Student: The target is tubulin-specific chaperone A from Paramecium, or possibly one domain of it. Its sequence is: MAEAPLEKKIKVLMAASKRIQKEYLAYKNEIQLFENAIQGIEDNEENALKLKKQNELLVESKSMLPNTFQRLEEINQKLIDQVVELGMMNEELTEQAQQCIDQTQLFLNQINPAMI

The starting binder is an antibody Fv, with these heavy and light chains: VH: EVQLQESGPSLVKPSQTLSLTCSVTGDSITRGYSSWIRKFPGNKLEYMGYISSKGSTNYHPSLKSRISITRDTSKNQYYLQLNSVTTEDTATYYCARRMGLYWGQGTSVTVSS VL: DIVLTQSPATLSVTPGDSVSLSCRASQSVIVFFHWYQQKSHESPRLLIKYASIRLSGIPSRFSGSGSGTDFTLSINSVETEDFGMYFCQQFRGGQYTFGGGTKLEIK

The predicted pose of the binder on its target:
Amino acid sequence: MAEAPLEKKIKVLMAASKRIQKEYLAYKNEIQLFENAIQGIEDNEENALKLKKQNELLVESKSMLPNTFQRLEEINQKLIDQVVELGMMNEELTEQAQQCIDQTQLFLNQINPAMI
Amino acid sequence: EVQLQESGPSLVKPSQTLSLTCSVTGDSITRGYSSWIRKFPGNKLEYMGYISSKGSTNYHPSLKSRISITRDTSKNQYYLQLNSVTTEDTATYYCARRMGLYWGQGTSVTVSS
Amino acid sequence: DIVLTQSPATLSVTPGDSVSLSCRASQSVIVFFHWYQQKSHESPRLLIKYASIRLSGIPSRFSGSGSGTDFTLSINSVETEDFGMYFCQQFRGGQYTFGGGTKLEIK
């Protein structure tokens, strides 16, 4: 039987939440790698262009954190709204979605820039 | 019209096994969760566990060592087995489905010598 | 494990009064939060799903509100058929739990 459109959307949102969380962590790791690399470069005229390029990459990576946070918030809210719309009709999917929502909210709370 | 009806003994001796049946009409137990819930003499409800549409089970941690929920899809029935009962298991037992949308009438079970 | 604490344990009112029943969770509950009514000699009945959505056939004098750890069931102008027990319920991590209940009784 074909999966209902609402159930498909819920599964897509759960997958999106997990992917975005991985993206956030990847940016955090990337930032650390660029910071370590910059620290390892002697600050002199021979390295000036190299340092400038590495700092530009660092700034670009840092700028992705607020965007990724906001997108994760939006995805989690959409997931909540869709589970409520699903109602009492698919307990297995509702249980899976609630676990995803709870885990995502915990992740958001831990990374919330306002809380740092 | 979905209907649930519990059946089984009203009196069980301590250390014995309590066995109850939930007979379901108007809906297939292969769709949705099938649950057991009990109400103690102090008006406290305890969710005992469920069997899923695919037959997997989930039990309250305090009961996990002595509870079993099973089903027979050909009869559209599901069952509670609670081993090694004590007087603290005296309660009204309910079957419930679809996340508490449908409930049986309940059956009173007393555990006494 | 999430503990649901309902207060008050007993609420004595005269028909026509408006009342609020409280349910507090030991941890945040985001989606799966329900209210049930159980009258004497009856099975529990689902009143409110997902904190605020009344089921079909439930009178409009019942409403639910709240989020996170604090949830409220409100009954605007209690009627004689409303006396009985009220339970909150949550689901998280495969665990369904009920609050201890509030008894709504005639003063």
């Amino acid at each position: 039987m074909a999966e209902a459109p609402l159930e498909k959307k819920i599964k897509v949102l759960m997958a999106a939440s997990k992917r975005i969380q991985k993206e956030y962590l990847a940016y955090k790791n990337e930032i650390q790698l660029f910071e370590n690399a910059i620290q390892g470069i002697e600050d002199n005229e021979e390295n000036a262009l190299k340092l400038k390029k590495q700092n530009e990459l660092l700034v670009e990576s840092k700028s992705m954190l607020p965007n990724t946070f906001q997108r994760l918030e939006e995805i989690n809210q959409k997931l909540i709204d869709q589970v409520v719309e699903l109602g009492m009709m698919n307990e297995e999917l509702t249980e899976q979605a609630q676990q995803c929502i709870d885990q995502t909210q915990l992740f958001l709370n831990q990374i919330n820039p306002a809380m740092i | 019209e979905v209907q649930l009806q519990e059946s089984g003994p009203s009196l069980v001796k301590p250390s014995q096994t309590l066995s109850l049946t939930c007979s379901v009409t108007g809906d297939s137990i292969t769709r949705g969760y099938s649950s057991w819930i009990r109400k103690f003499p102090g008006n406290k409800l305890e969710y005992m566990g469920y069997i899923s549409s695919k037959g997997s089970t989930n039990y309250h941690p305090s009961l996990k060592s002595r509870i079993s929920i099973t089903r027979d899809t050909s009869k559209n029935q599901y069952y509670l087995q609670l081993n090694s009962v004590t007087t603290e298991d005296t309660a009204t037992y309910y079957c419930a489905r679809r996340m508490g949308l449908y409930w049986g009438q309940g059956t009173s079970v007393t555990v006494s010598s | 494990d999430i503990v649901l604490t309902q207060s008050p344990a007993t609420l004595s009112v005269t028909p026509g009064d408006s009342v609020s029943l409280s349910c507090r969770a030991s941890q945040s509950v985001i989606v799966f939060f329900h209210w049930y009514q159980q009258k004497s000699h009856e099975s529990p009945r689902l009143l409110i799903k997902y904190a605020s959505i009344r089921l079909s056939g439930i009178p409009s004098r019942f409403s639910g509100s709240g989020s996170g750890t604090d949830f409220t069931l409100s009954i605007n102008s209690v009627e004689t058929e409303d006396f009985g027990m009220y339970f909150c319920q949550q689901f998280r991590g495969g665990q369904y739990t009920f609050g201890g209940g509030t008894k709504l009784e005639i003063k």

Where does it sit?

Tutor: On helical stretches and a loop between them. The site has an acidic patch (E91, E92, E95), hydrophobic residues (I80, V83, V84, M88, M89, I101), and G87, T94, Q98 and D102. Numbering runs sequentially along each chain, without an antibody scheme. Every structure and outcome here is a model's prediction, not an experimental measurement.

Student: Heavy Y33, in CDR-H1, lies against target E91 and E92, and hydrogen-bonds to E95 and, through a backbone bond, to E91. I need a binder at least as good as the start. Does Y33D clear that bar?

Tutor: No, it is predicted to fall far short, with no reliable placement on the target. Losing the ring probably matters, and a negative charge among glutamates may add repulsion. The start remains our working design.

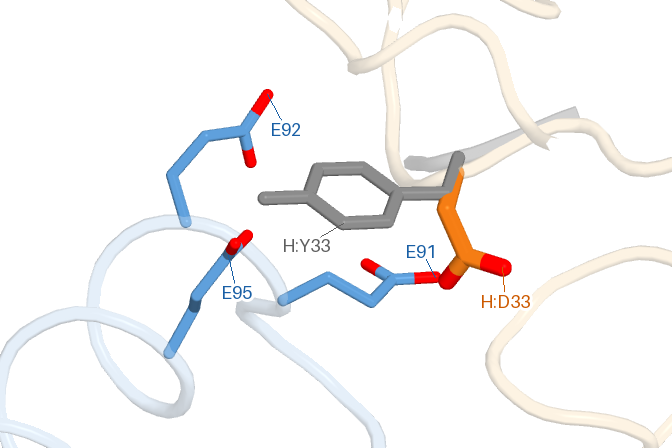
Heavy Y33D laid onto the earlier pose near target E91, E92 and E95, with the old side chain gray, the new one orange and target residues blue. Dashes in these pictures mark polar contacts in a single prediction; the description keeps to bonds found in a majority of the models.

Student: Heavy S52, in CDR-H2, only grazes target E92. How would you categorise S52T?

Tutor: Affinity-neutral in the prediction, so it is not kept. The threonine finds no lasting contact, and heavy M99 loses its packing with target M88. An extra methyl at the rim seems to matter little.

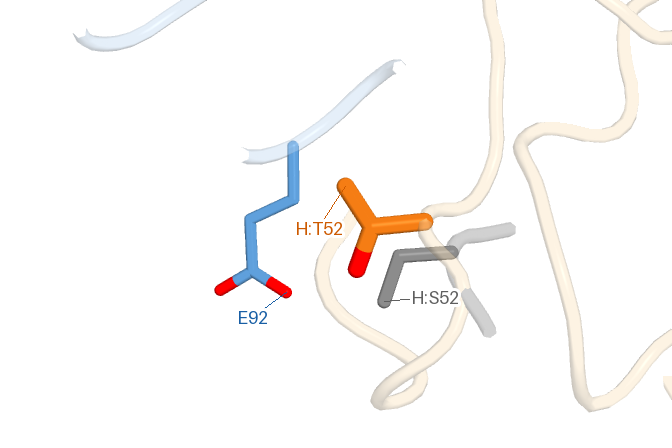
Heavy S52T beside target E92.

Student: Light F91, in CDR-L3, rests on target E95 and Q98, with a backbone hydrogen bond to Q98. Is binding gained or reduced with F91V?

Tutor: Predicted binding is gained, and this becomes the working design. Valine only brushes Q98. Heavy K54 now meets target E92 and light F32 reaches I101, while light I30 leaves I101 and Q105, and light V31 leaves I80. Perhaps phenylalanine is too bulky for this polar spot, though the contacts give no clear explanation.

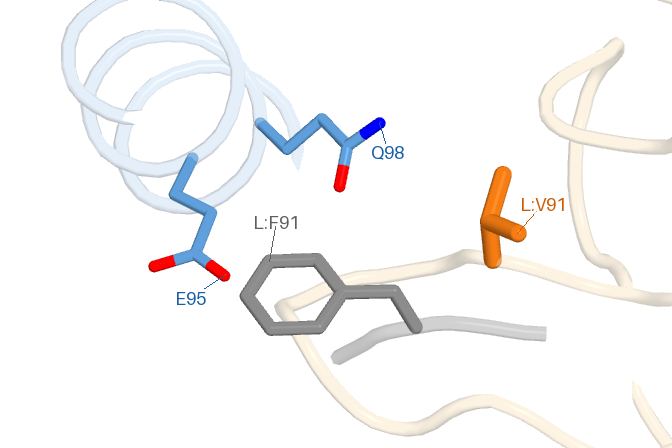
Light F91V with target E95 and Q98.

Student: Heavy Y33 still engages target E91, E92 and E95. Does Y33L measure up to the working design?

Tutor: No, its predicted binding is far weaker, and no dependable complex emerges. Leucine is uncharged, so repulsion cannot be the whole story here. It offers neither a flat ring nor a polar group to the glutamates.

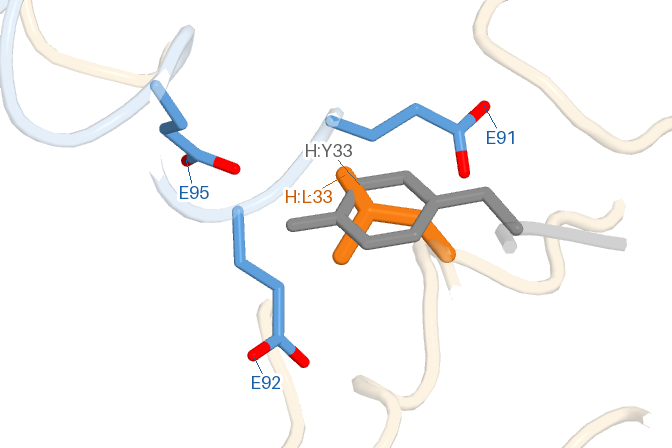
Heavy Y33L with target E91, E92 and E95.

Student: Light R92, in CDR-L3, leans on target D102 and forms a salt bridge with it. Which category does R92N fall into?

Tutor: Affinity-reducing, by the prediction, so arginine stays. Asparagine still hydrogen-bonds to D102, but a short, neutral amide probably cannot replace the attraction between opposite charges.

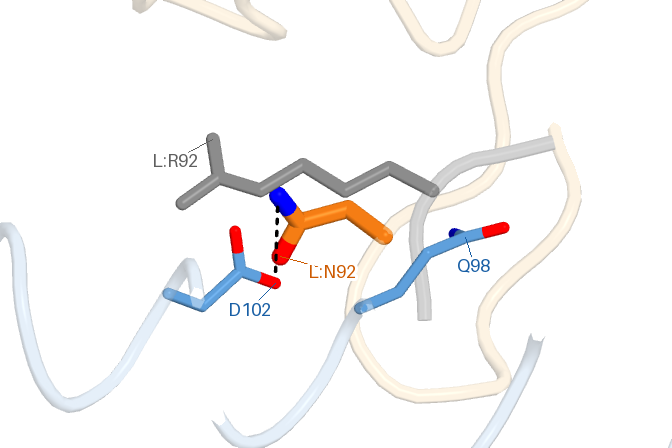
Light R92N with target Q98 and D102.

Student: Heavy R98, in CDR-H3, forms a salt bridge with target E91, and light F32, in CDR-L1, sits against Q98 and I101. Is binding gained or reduced with heavy R98E plus light F32M?

Tutor: Greatly reduced in the model, which cannot place this mutant with any certainty. Glutamate would face a like charge, and methionine gives up a rigid aromatic surface. Either edit, or both, could be responsible.

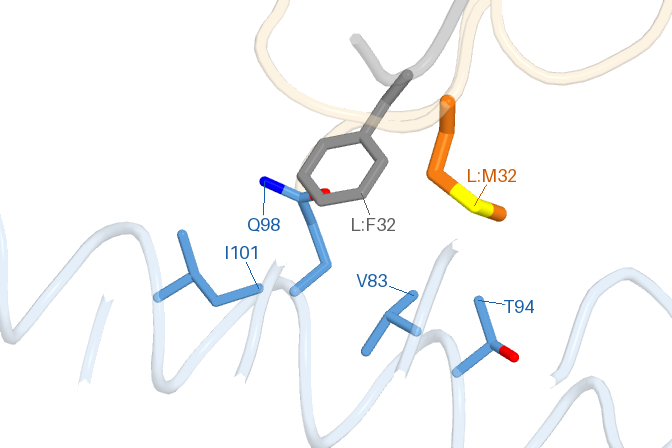
Light F32M with target V83, T94, Q98 and I101.

Student: Heavy G32, in CDR-H1, just skims target E91, and heavy K54, in CDR-H2, rests against E92. Does G32N with K54H clear the bar?

Tutor: No, it is expected to bind far worse, and its position is uncertain. A side chain in place of glycine might distort the loop carrying heavy Y33, but the effect of K54H cannot be separated out.

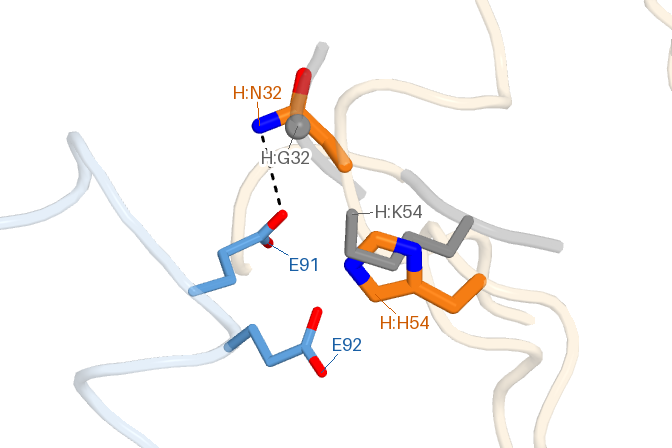
Heavy K54H and G32N near target E91 and E92.

Student: Heavy K54 touches target E92, and heavy R98 pairs with E91. How do you classify K54Y with R98Y?

Tutor: As affinity-neutral in the model, so neither is adopted. Heavy Y54 still meets E92, and heavy Y98 lies against target M89. Backbone hydrogen bonds appear between heavy S53 and E92, and between heavy M99 and E91. These contacts may offset the missing salt bridge, which appears replaceable in this combination.

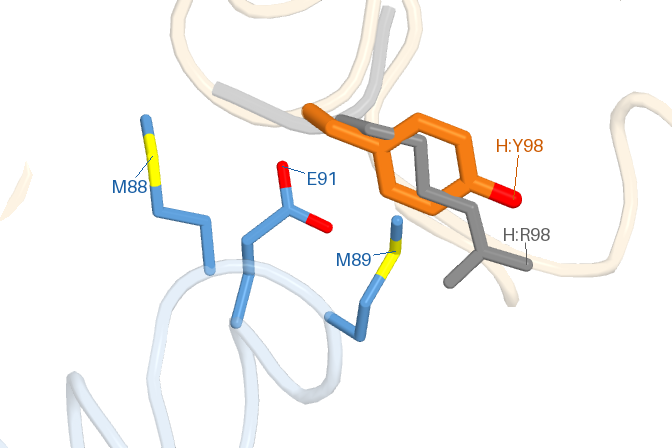
Heavy R98Y with target M88, M89 and E91.

Student: Heavy M99, in CDR-H3, contacts target M88 and E91. Light Y50, in CDR-L2, covers V84 and G87 and hydrogen-bonds to the G87 backbone. What happens to binding with heavy M99V plus light Y50V?

Tutor: It is predicted to drop sharply. Heavy V99 keeps both neighbours and adds a backbone hydrogen bond to E91, but light V50 retains only V84. Packing also goes between light F32 and I101, light K49 and M88, and light R92 and D102. I suspect valine's short reach toward G87, though the edits are not isolated.

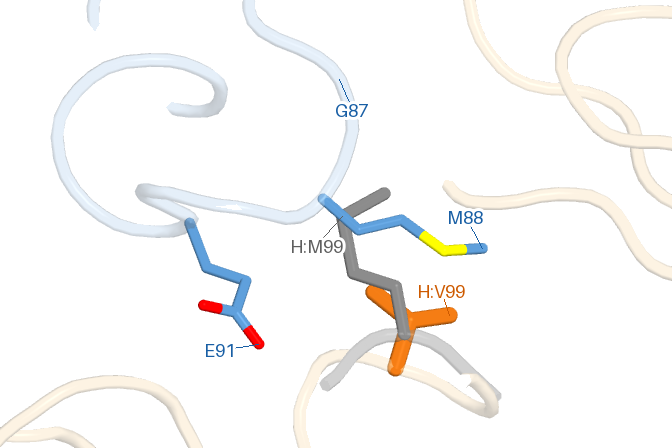
Heavy M99V with target G87, M88 and E91.

Student: Heavy R98 has its salt bridge to target E91, and light G94, in CDR-L3, is in faint contact with E95. Is heavy R98W with light G94D at least as good as the working design?

Tutor: No, the prediction is far poorer, without a trustworthy arrangement. Tryptophan may be too large, or the aspartate may repel E95. The mutant containing heavy R98Y holds its ground, so the lost salt bridge is an incomplete explanation.

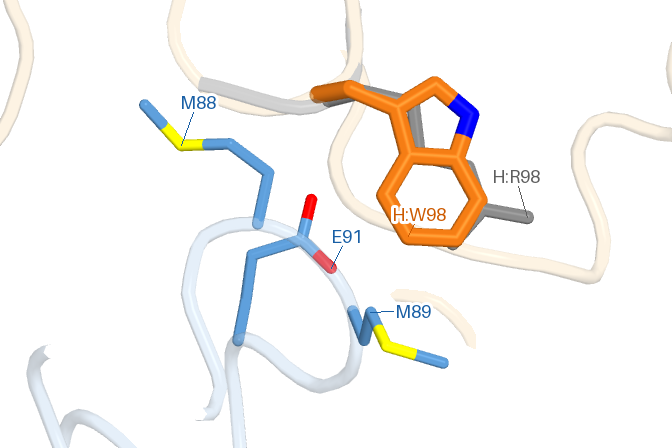
Heavy R98W laid onto the earlier pose, with target M88, M89 and E91.

Student: Back at heavy Y33, which lies on target E91 and E92 and bonds to E95, how would you categorise Y33Q?

Tutor: Strongly affinity-reducing in the model, with no settled binding position. Glutamine can donate hydrogen bonds, so polarity alone seems insufficient. That points toward the ring's shape.

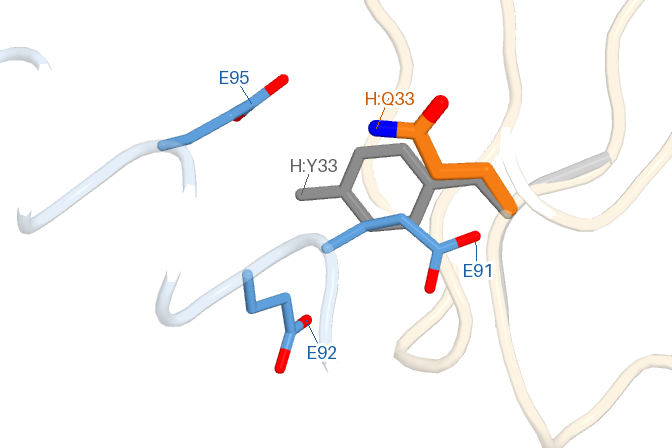
Heavy Y33Q laid onto the earlier pose, with target E91, E92 and E95.

Student: With the same tyrosine contacts at stake, is binding gained or reduced by heavy Y33H?

Tutor: Neither; predicted binding is about unchanged, and tyrosine stays. Histidine lies against target E91 and E95 and preserves the hydrogen bonds to both, though heavy K54 stops packing with E92, as does light R92 with D102. A smaller aromatic ring apparently serves.

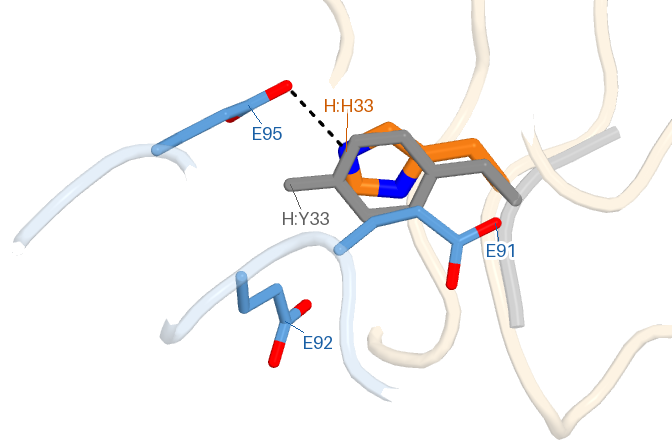
Heavy Y33H with target E91, E92 and E95.

Student: Does heavy Y33W, replacing that tyrosine among the target's glutamates, clear the bar?

Tutor: Yes, it roughly matches the working design in the prediction, without displacing it. Tryptophan rests on target E91 and E95 and keeps the backbone bond to E91. Neither it nor heavy Y50 now hydrogen-bonds to E95, but light Y96 does, and heavy K54 leaves E92. The tolerated residues all have flat rings, which probably matter more than a direct bond to E95.

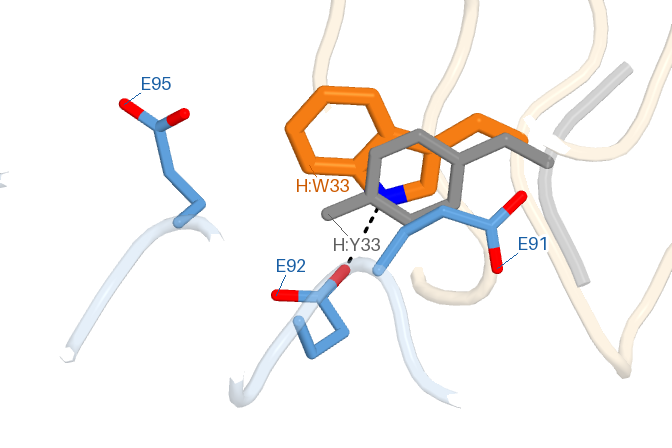
Heavy Y33W with target E91, E92 and E95.

Student: Heavy Y33D comes up again, at the tyrosine touching target E91, E92 and E95. How is it classed now that light F91V is present?

Tutor: Severely affinity-reducing in the prediction, again with no credible complex. The light-chain gain does not rescue it, plausibly because the ring is still missing.

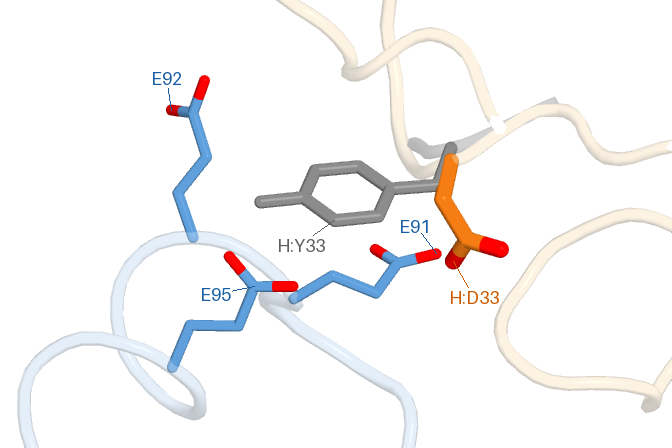
Heavy Y33D laid onto the working design's pose, with target E91, E92 and E95.

Student: Light I30, in CDR-L1, sits against target I80. Is binding gained or reduced with I30L?

Tutor: Gained, according to the model, and it joins light F91V in the working design. Leucine only glances off I80 and I101, and light R92 loses its packing against D102. The contacts do not account for the improvement.

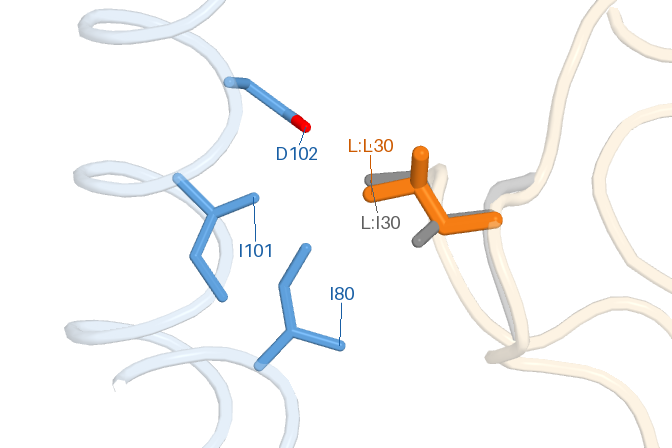
Light I30L with target I80, I101 and D102.

Student: In this design heavy S52 has no lasting target contact, and light V91 makes a backbone hydrogen bond with target Q98. Does heavy S52N with light V91H meet the bar?

Tutor: Yes, it is predicted to surpass it, and both edits are kept. Heavy N52 has no stable contact either, while light H91 adds a side-chain hydrogen bond to Q98. Backbone bonds form between heavy S53 and E92, and between heavy R98 and E91. Heavy M99 gains packing with M88, while light L46 leaves M88 and heavy K54 leaves E92. A compact polar ring plausibly suits Q98, but neither edit can take sole credit.

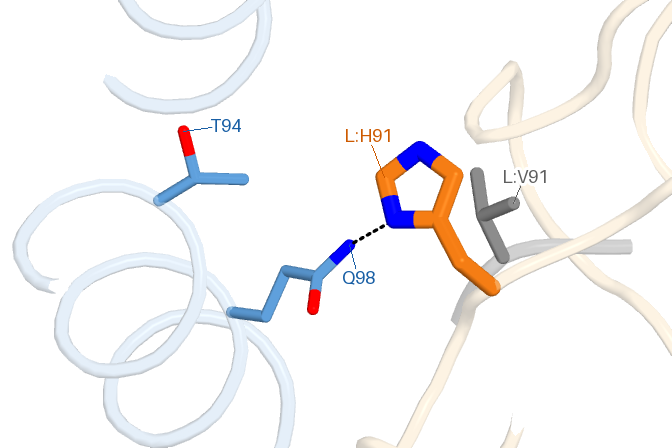
Light V91H with target T94 and Q98.

Student: Which design is best overall?

Tutor: That one, with heavy S52N, light I30L and light F91H relative to the start. Its predicted binding is far better than the start's, and its interface is modelled with confidence. Its sequences are: VH: EVQLQESGPSLVKPSQTLSLTCSVTGDSITRGYSSWIRKFPGNKLEYMGYINSKGSTNYHPSLKSRISITRDTSKNQYYLQLNSVTTEDTATYYCARRMGLYWGQGTSVTVSS VL: DIVLTQSPATLSVTPGDSVSLSCRASQSVLVFFHWYQQKSHESPRLLIKYASIRLSGIPSRFSGSGSGTDFTLSINSVETEDFGMYFCQQHRGGQYTFGGGTKLEIK

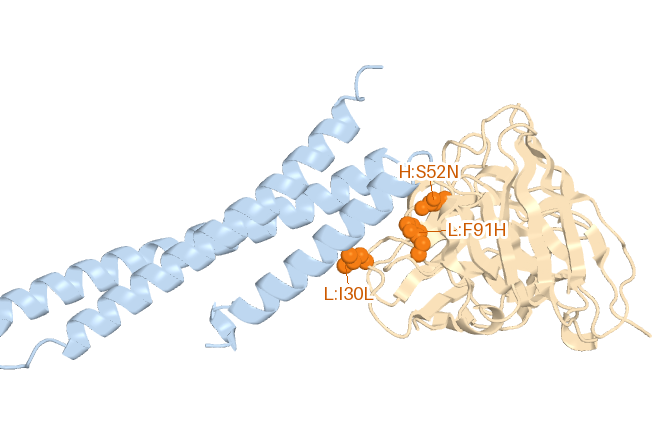
The final complex, with the target pale blue, the binder pale orange and side chains that differ from the start as orange spheres.

Student: What does this target want from a binder?

Tutor: The predictions favor an aromatic ring at heavy 33 against the acidic patch, whether tyrosine, histidine or tryptophan. Around it, heavy Y50 and S53 hydrogen-bond to target E95 and E92. Heavy R98 pairs with E91, though tyrosine is tolerated there alongside heavy K54Y.

On the light chain, they favor arginine at 92 for target D102, leucine over isoleucine at 30, and something smaller than phenylalanine at 91, with histidine bonding to Q98 in the best design. Light F32 covers target V83, Q98 and I101, light Y50 holds V84 and G87, and heavy M99 joins light H34 and K49 around M88.

They disfavor aspartate, leucine or glutamine at heavy 33, and asparagine at light 92. Be wary, too, of adding acids near the target's glutamates, replacing heavy G32, or giving up heavy M99, light F32 or light Y50, although those warnings rest largely on paired edits.